The target is a HIRAN domain-containing protein from Amphimedon queenslandica.

Target sequence: MATSASSSTMSEFSVQSYIRGYHAYMHMWEPFVGEQIQLKKEPDNPHDRFSVAVEKNGLIVGHIPYNLAPTVSAFLSRPRNSGVAEVTGSKVNRGAGYGLEIPCTYKFYGPKPYIDKLKTIFSNLNCDGVL

Starting nanobody, numbered sequentially along the chain: QVQLVESGGGLVQPGGSLRLSCAASGFIISNSLMGWYRQAPGKQRELVARFKDDLLIDYADSVKGRFTISGDNAKNTVYLQMNSLKPEDTAVYYCNAVVLSRDEYVRNKEYWGQGTQVTVSS

Predicted complex (target, then binder):
């Protein structure tokens, strides 16, 4: 059983999800499968200080879903932790009335103890079919 | 309804200790990102400590090694142990809760307590 004594070891964790709000940004980019896009915290966002944007070339092009955002924001606040979104399909409208989204895998990197904790938190979030 | 009730503030001499409590009702703290913030007169509210279970713990640099955040899930209560208090720690301390949504389309809900005054002076 791994302990914090091996915390210098970097690990990774991925979750399948969506980039929200693509319809507002479709004039700025056309995603392709395999494209990796940076995650950027928005602590100064007046509507949601835990918002995490998906950022391409300095421009916001979407957002992480609300149920993931506070955990990802906290994870990304650690100096050695990082993450990206990797596009896995074409834009879709899933019929929830929230417009177009981009299917993706969110990929997270960091010391193993933080990644193991992230896995635990996300396992509790997946009961509603975010996969 | 959701409530956050802070207690444990007061007047203390430099070098002293206080333990703040934040009793939560209307939600379960283990499903939440819990925190303590403080605001001194004329200053912006600042993060002191933030806690999600024992997984995500942040401290402001000014309090590291002196303050400890912890939780008691059975009592649904979050604590801030404040040791080696300094005059610059004087502020109103606010409990904060971000109740995490399980829905990708529904915003998380944020709640604040009324605050408890901590005064460190000789």
């Amino acid at each position: 059983m791994a302990t914090s004594a091996s915390s210098s070891t970097m690990s990774e964790f991925s979750v399948q999800s969506y980039i929200r709000g693509y319809h507002a940004y479709m004039h700025m980019w056309e995603p392709f499968v395999g494209e990796q896009i940076q995650l950027k915290k928005e602590p100064d966002n007046p509507h949601d200080r835990f918002s995490v944007a998906v950022e391409k070339n300095g421009l916001i092009v979407g957002h992480i879903p609300y149920n993931l955002a506070p955990t990802v924001s906290a994870f990304l606040s650690r100096p050695r932790n990082s993450g990206v979104a990797e596009v896995t399909g074409s834009k879709v409208n899933r019929g929830a009335g929230y417009g177009l989204e981009i299917p993706c895998t969110y990929k997270f990197y960091g010391p193993k103890p933080y990644i193991d904790k992230l896995k635990t938190i996300f396992s509790n979030l997946n009961c509603d079919g975010v996969l | 309804q959701v409530q956050l009730v802070e207690s444990g503030g007061g007047l203390v001499q430099p070098g002293g200790s206080l333990r703040l409590s934040c009793a939560a009702s209307g939600f379960i703290i283990s499903n939440s990102l819990m925190g303590w913030y403080r605001q001194a007169p004329g200053k912006q509210r600042e993060l002191v400590a933030r806690f999600k279970d024992d997984l995500l713990i942040d401290y402001a640099d000014s309090v590291k090694g002196r303050f400890t955040i912890s939780g008691d899930n059975a009592k649904n209560t979050v604590y801030l142990q404040m040791n080696s208090l300094k005059p610059e720690d004087t502020a109103v301390y606010y409990c904060n809760a971000v109740v995490l949504s399980r829905d990708e389309y529904v915003r998380n809900k944020e709640y604040w307590g009324q605050g408890t005054q901590v005064t460190v002076s000789s």

All structures and binding outcomes here are computed predictions, and none comes from an experiment.

Q: The binder's Glu104, in CDR3, touches the target's Pro65, pairs backbones with Tyr66 and forms a salt bridge with Arg94, while lying near the like-charged Glu101. Is E104W predicted to help, hurt or be neutral?

A: It hurts badly. No reliable pose emerges, so the new contacts are unknown. The bulky indole may not fit here.

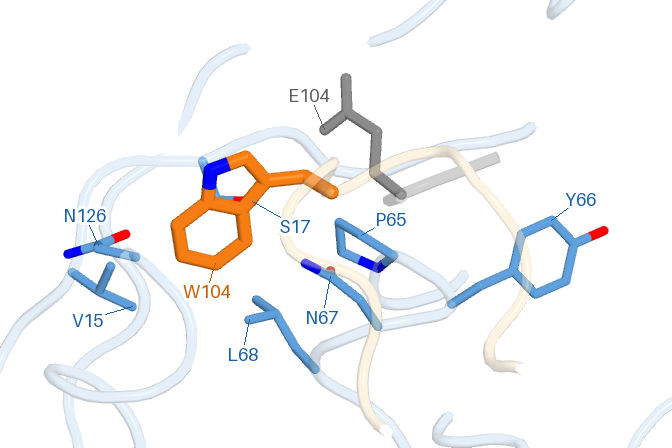
E104W near the target's Pro65, Tyr66 and Asn67, with the old side chain gray, the new one orange and target residues blue. Each close-up shows one of several predicted models, with close polar atoms joined by dashes; a bond that most other predictions lack is treated as absent in the text.

Q: Leu56, in CDR2, rests on the target's helical Ala74. Does L56T make the binder stick better in the prediction?

A: No, predicted binding is far worse, with no dependable pose. Threonine is shorter and more polar, and probably covers this nonpolar spot poorly.

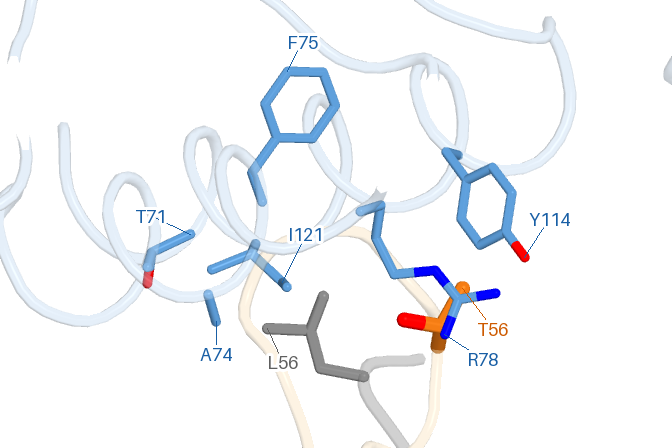
L56T laid onto the earlier pose, near the target's Ala74, Phe75 and Arg78.

Q: In CDR3, Asn96 hydrogen-bonds to the target's Arg49, and Ser101 grazes Asn67 and Leu125. Claim: N96F+S101D is a better predicted binder than the best design so far. Agree or disagree?

A: Disagree; it is about equal and is not kept. Phe96 trades the hydrogen bond for packing on the target's Phe50, and Asp101 only brushes Asn67. With CDR2 contacts also reshuffled, gains and losses may cancel.

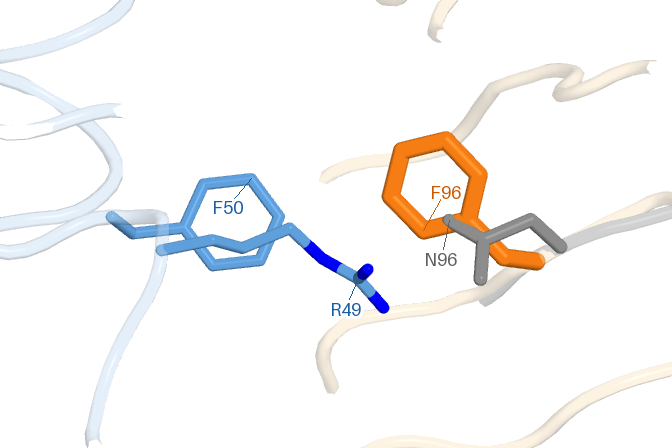
N96F beside the target's Arg49 and Phe50.

Q: Lys52, in CDR2, has no lasting contact, while Glu104 meets the target's Pro65, Tyr66 and Arg94. How does K52M+E104T rate for predicted binding?

A: It helps, and becomes the best design so far. Met52 packs on the target's Thr71 and Ile121, and the binder's Asp53 gains a salt bridge to Lys117. Thr104 keeps only the Pro65 contact. Methionine plausibly suits the helical surface, and threonine removes a negative charge near the target's Glu101, but neither can be credited alone.

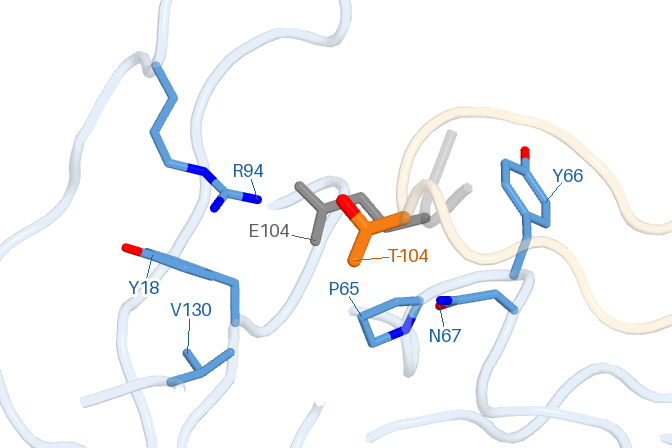
E104T near the target's Pro65, Tyr66 and Arg94.

Q: The binder's Arg50, in CDR2, skims the target's Phe50, against which CDR3's Val98 packs. Is R50Y+V98F expected to improve binding?

A: No, predicted binding worsens, and the pair is dropped. Tyr50 finds no stable partner, while Phe98 reaches the target's Phe50 and Pro70. The added contact does not explain the decline, though two new rings could crowd the area.

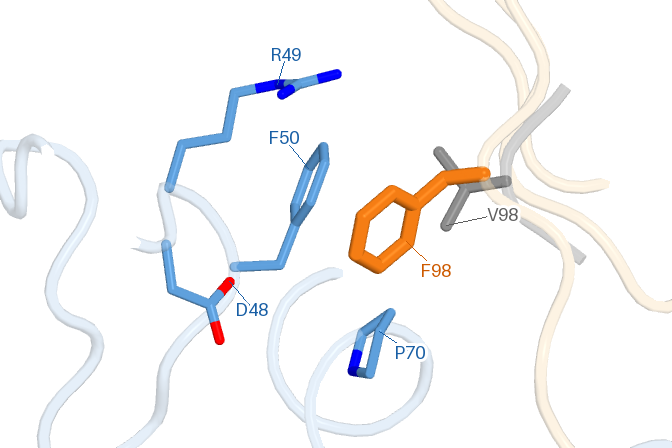
V98F beside the target's Arg49, Phe50 and Pro70.

Q: Leu56 sits on the target's Ala74. CDR3's Tyr105 hydrogen-bonds to the target's Arg94 and Glu101 and lies against Ala96 and Tyr98. Claim: L56I+Y105F improves predicted binding. Agree?

A: Disagree; it is predicted to bind worse and is set aside. Ile56 still touches Ala74. Phe105 packs on Arg94 and Tyr98 but loses the hydrogen bonds. The missing hydroxyl is a likely cost, although isoleucine's different shape may contribute.

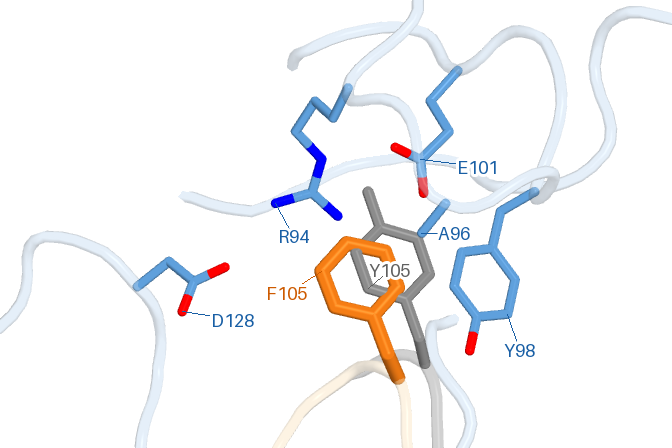
Y105F among the target's Arg94, Tyr98 and Glu101.

Q: Leu33, in CDR1, packs on the target's Phe50, and Asn108, in CDR3, hydrogen-bonds to the backbone of its Tyr66. Does the prediction rate L33A+N108Y helpful, harmful or neutral?

A: Very harmful. Ala33 loses touch with the target. Tyr108 gives up the backbone bond, instead bonding to Asp48 and packing on Phe50 and Pro70. These new contacts apparently cannot replace what is lost.

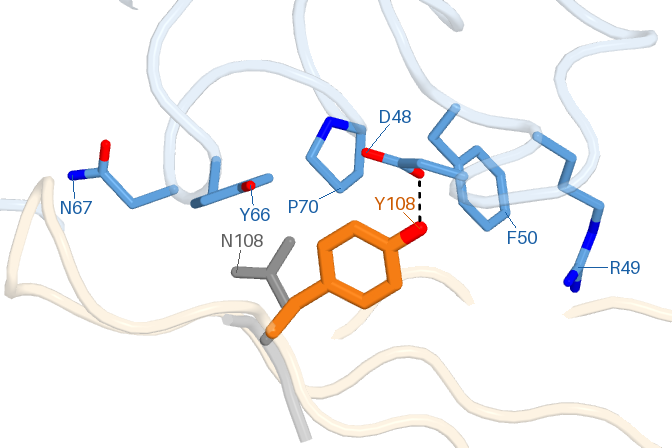
N108Y near the target's Asp48, Phe50, Tyr66 and Pro70.

Q: Asp54, in CDR2, leans on the target's Lys117. Would D54S make the modelled binding stronger?

A: Yes, it improves, and the edit is carried forward. Ser54 makes a backbone hydrogen bond to the target's Arg78, although Met52 loses its contact with the target's Ile121. A small, neutral residue may let the loop settle more comfortably.

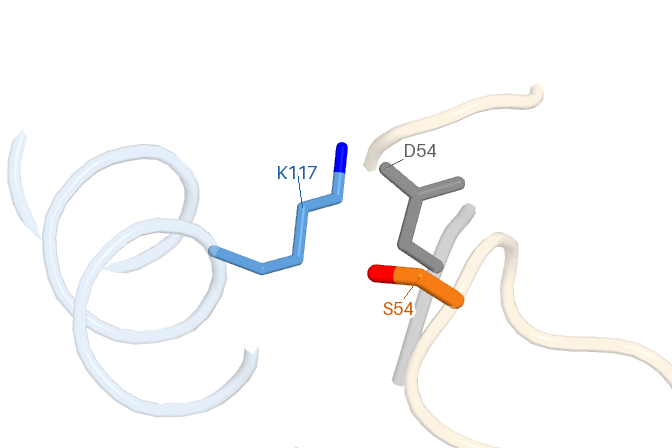
D54S beside the target's Lys117.

Q: CDR2's Leu55 nestles among the target's Ala74, Phe75, Tyr114 and Lys117, with a backbone bond to Arg78. CDR3's Arg107 bonds to and packs on the target's Tyr66. Claim: L55F+R107S is the better predicted binder. Agree?

A: Disagree; it comes out far worse. Phe55 keeps the packing and adds Ile121, but the backbone bonds from positions 54 and 55 to Arg78 vanish. Ser107 holds no contact. The ring may displace CDR2, though this round cannot separate the edits.

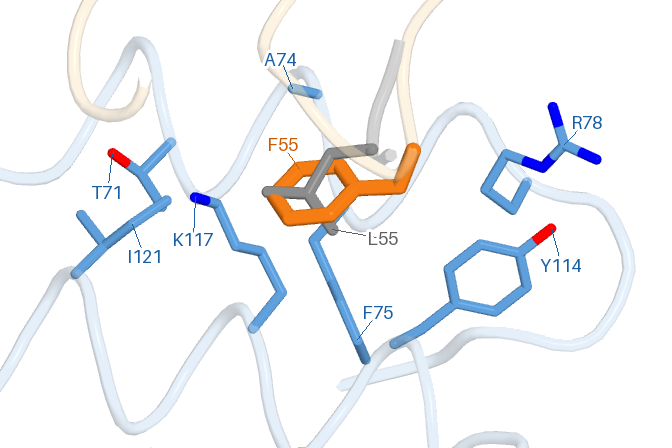
L55F among the target's Ala74, Phe75, Arg78, Tyr114 and Lys117.

Q: Leu33 touches the target's Phe50. What is the predicted effect of L33Y: help, harm or neither?

A: It hurts, and the design is not kept. Tyr33 spreads over the target's Phe50, Pro70 and Ala74, but Ser30, Met52 and Ser54 lose their contacts with the target's Lys117, Thr71 and Arg78, respectively. In this design the ring may unsettle neighboring loops.

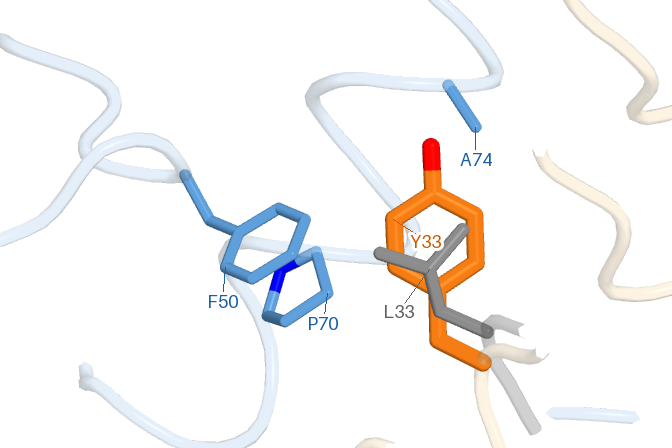
L33Y against the target's Phe50, Pro70 and Ala74.

Q: Lys109, in CDR3, makes no regular contact with the target. Does K109E strengthen predicted binding?

A: No, it stays roughly where it was, and the edit is not adopted. Glu109 also stays clear of the target, which may be why reversing the charge matters little here. Ser54's bond to the target's Arg78 drops out.

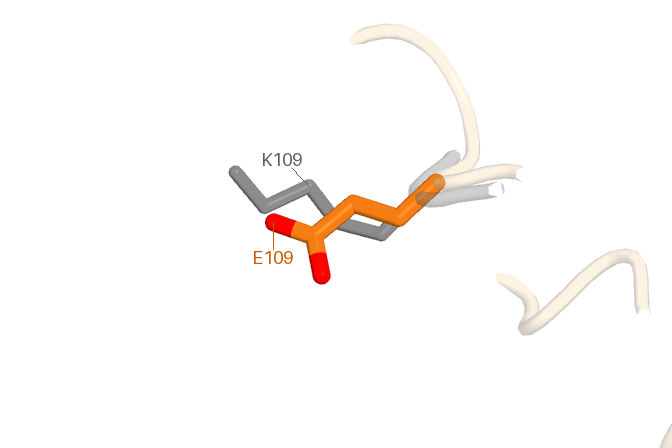
K109E, with no target residue close enough to draw.

Q: The best design so far still has Leu33 on the target's Phe50 and Lys109 out of contact. Claim: L33Y+K109E beats it in predicted binding. Agree or disagree?

A: Agree, and both edits are carried forward. Tyr33 packs on the target's Phe50 and Pro70, while Met52 keeps Thr71 and adds Ala74. Glu109 still touches nothing. Neither edit helps alone, and the contacts do not explain why they help together.

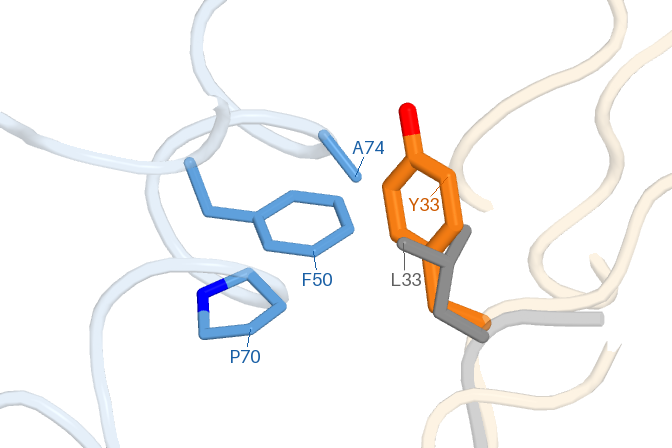
L33Y, made alongside K109E, near the target's Phe50, Pro70 and Ala74.

Q: Tyr33 now covers the target's Phe50 and Pro70. Rate Y33R for predicted binding: helps, hurts or neutral?

A: It hurts greatly, leaving no trustworthy pose. Arginine probably brings an unwelcome positive charge to a nonpolar patch bordered by the target's Arg49.

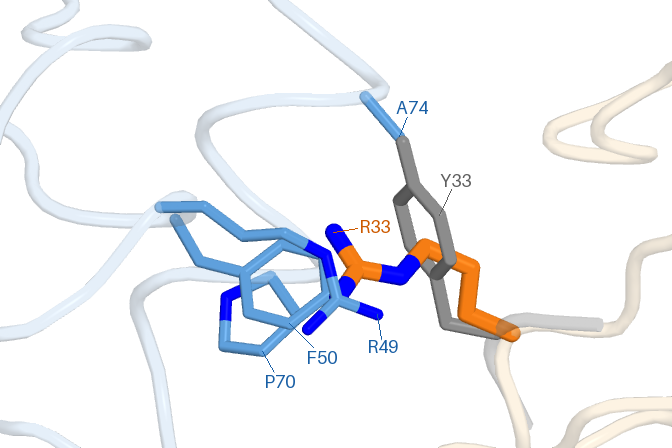
Y33R laid onto the earlier pose, near the target's Arg49, Phe50 and Pro70.

Q: Arg107 bonds to the backbone of the target's His47, and both bonds to and packs on Tyr66. Is R107M expected to stick better?

A: No, predicted binding is about the same, so arginine stays. Met107 keeps the Tyr66 packing without either hydrogen bond, suggesting those bonds add little.

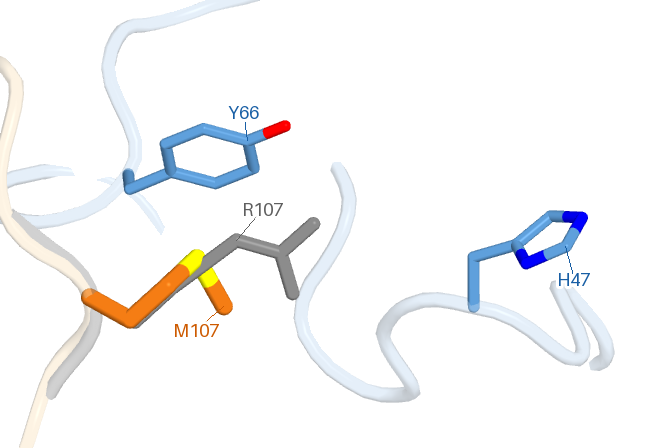
R107M beside the target's His47 and Tyr66.

Q: Leu55 contacts the target's Ala74, Arg78, Tyr114 and Lys117, and CDR3's Glu110 forms a salt bridge with Arg49. Claim: L55Y+E110Y is predicted to bind better. Agree?

A: Disagree; it is far worse, and the pose shifts. Tyr55 leaves Ala74 and Arg78, lying against Pro113, Tyr114 and Lys117. Tyr110 swaps the salt bridge for a bond to Asp48 and packing on Phe50. An oversized ring at 55, the lost charge pair, or both could be responsible.

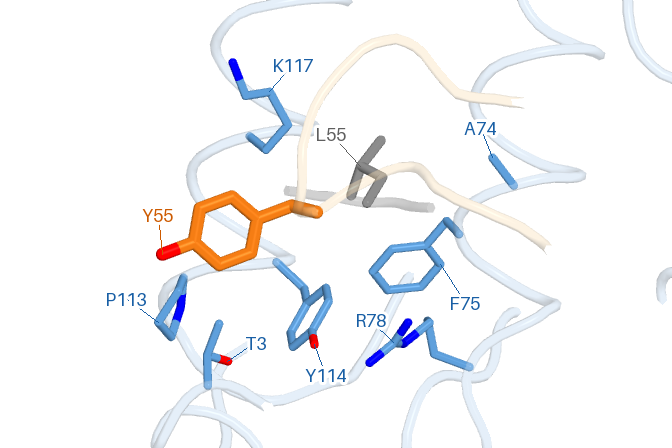
L55Y near the target's Ala74, Pro113, Tyr114 and Lys117.

Q: CDR2's Asp53 forms a salt bridge with the target's Lys117, and Arg107 engages His47 and Tyr66. Is D53E+R107G predicted to help, hurt or be neutral?

A: Neutral, and it is not kept. Glu53 only brushes Lys117 and Gly107 hardly meets Tyr66, while the binder's Asn96 regains its bond to the target's Arg49. Both old side chains seem dispensable, which points toward L55F as the likelier cause of the loss with L55F+R107S.

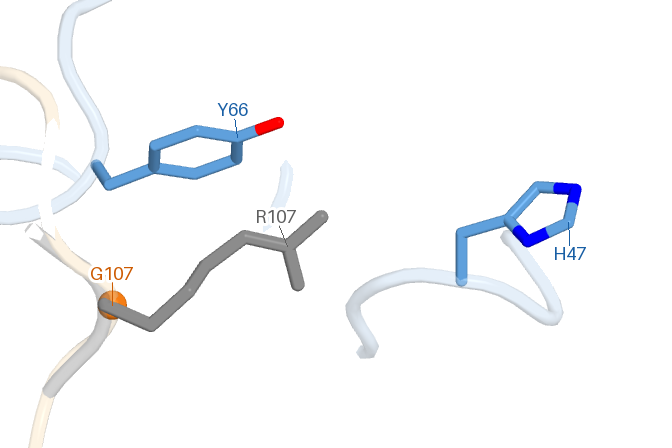
R107G near the target's His47 and Tyr66.

Q: Met52 packs on the target's Thr71 and Ala74, and Tyr105 bonds to Arg94 and Glu101 while resting on Tyr98. Does M52S+Y105R improve predicted binding?

A: No, it is far worse, and no pose is reliable. Serine probably cannot supply methionine's packing, and arginine would put a positive charge beside the target's Arg94. Either edit could be the cause.

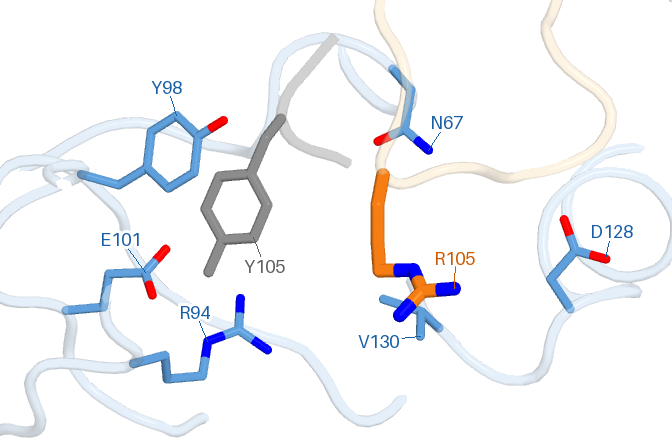
Y105R laid onto the earlier pose, near the target's Arg94, Tyr98 and Glu101.

The overall best design carries L33Y+K52M+D54S+E104T+K109E. It is predicted to bind far better than the start, with a confidently modelled interface.

Final sequence: QVQLVESGGGLVQPGGSLRLSCAASGFIISNSYMGWYRQAPGKQRELVARFMDSLLIDYADSVKGRFTISGDNAKNTVYLQMNSLKPEDTAVYYCNAVVLSRDTYVRNEEYWGQGTQVTVSS

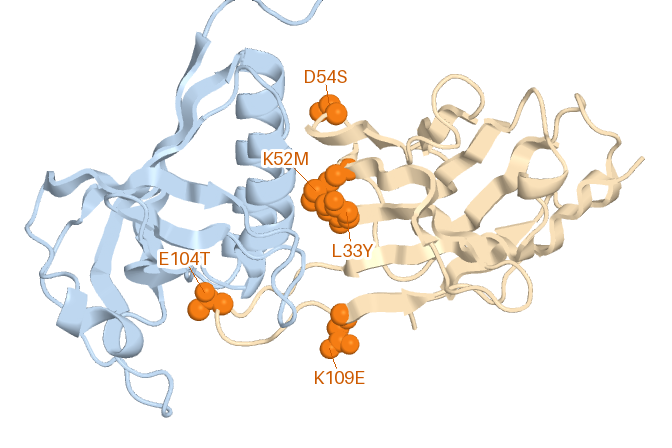
The final complex, with the target pale blue, the binder pale orange and side chains that differ from the start as orange spheres.

Against this target, the predictions favor medium-sized nonpolar side chains along the helical face around Thr71, Ala74 and Tyr114, supplied by the binder's Met52, Leu55 and Leu56. A small Ser54 alongside allows a backbone bond to the target's Arg78. The target's Phe50 and Pro70 suit nonpolar or aromatic cover from binder positions 33, 98 and 100, though tyrosine at 33 helps only together with Glu109.

In CDR3, the favored arrangement has a compact Thr104 on the target's Pro65, the Tyr105 hydroxyl at Arg94 and Glu101, Asn108 bonded to the Tyr66 backbone, and Glu110 paired with Arg49. The evidence for these comes mostly from paired edits. Position 107 is tolerant.

The predictions disfavor tryptophan at 104, threonine at 56 and arginine at 33. Less certainly, they argue against aromatic rings at 55 and against replacing Tyr105. Extra contacts from a larger side chain often come with worse predicted binding when existing ones are lost.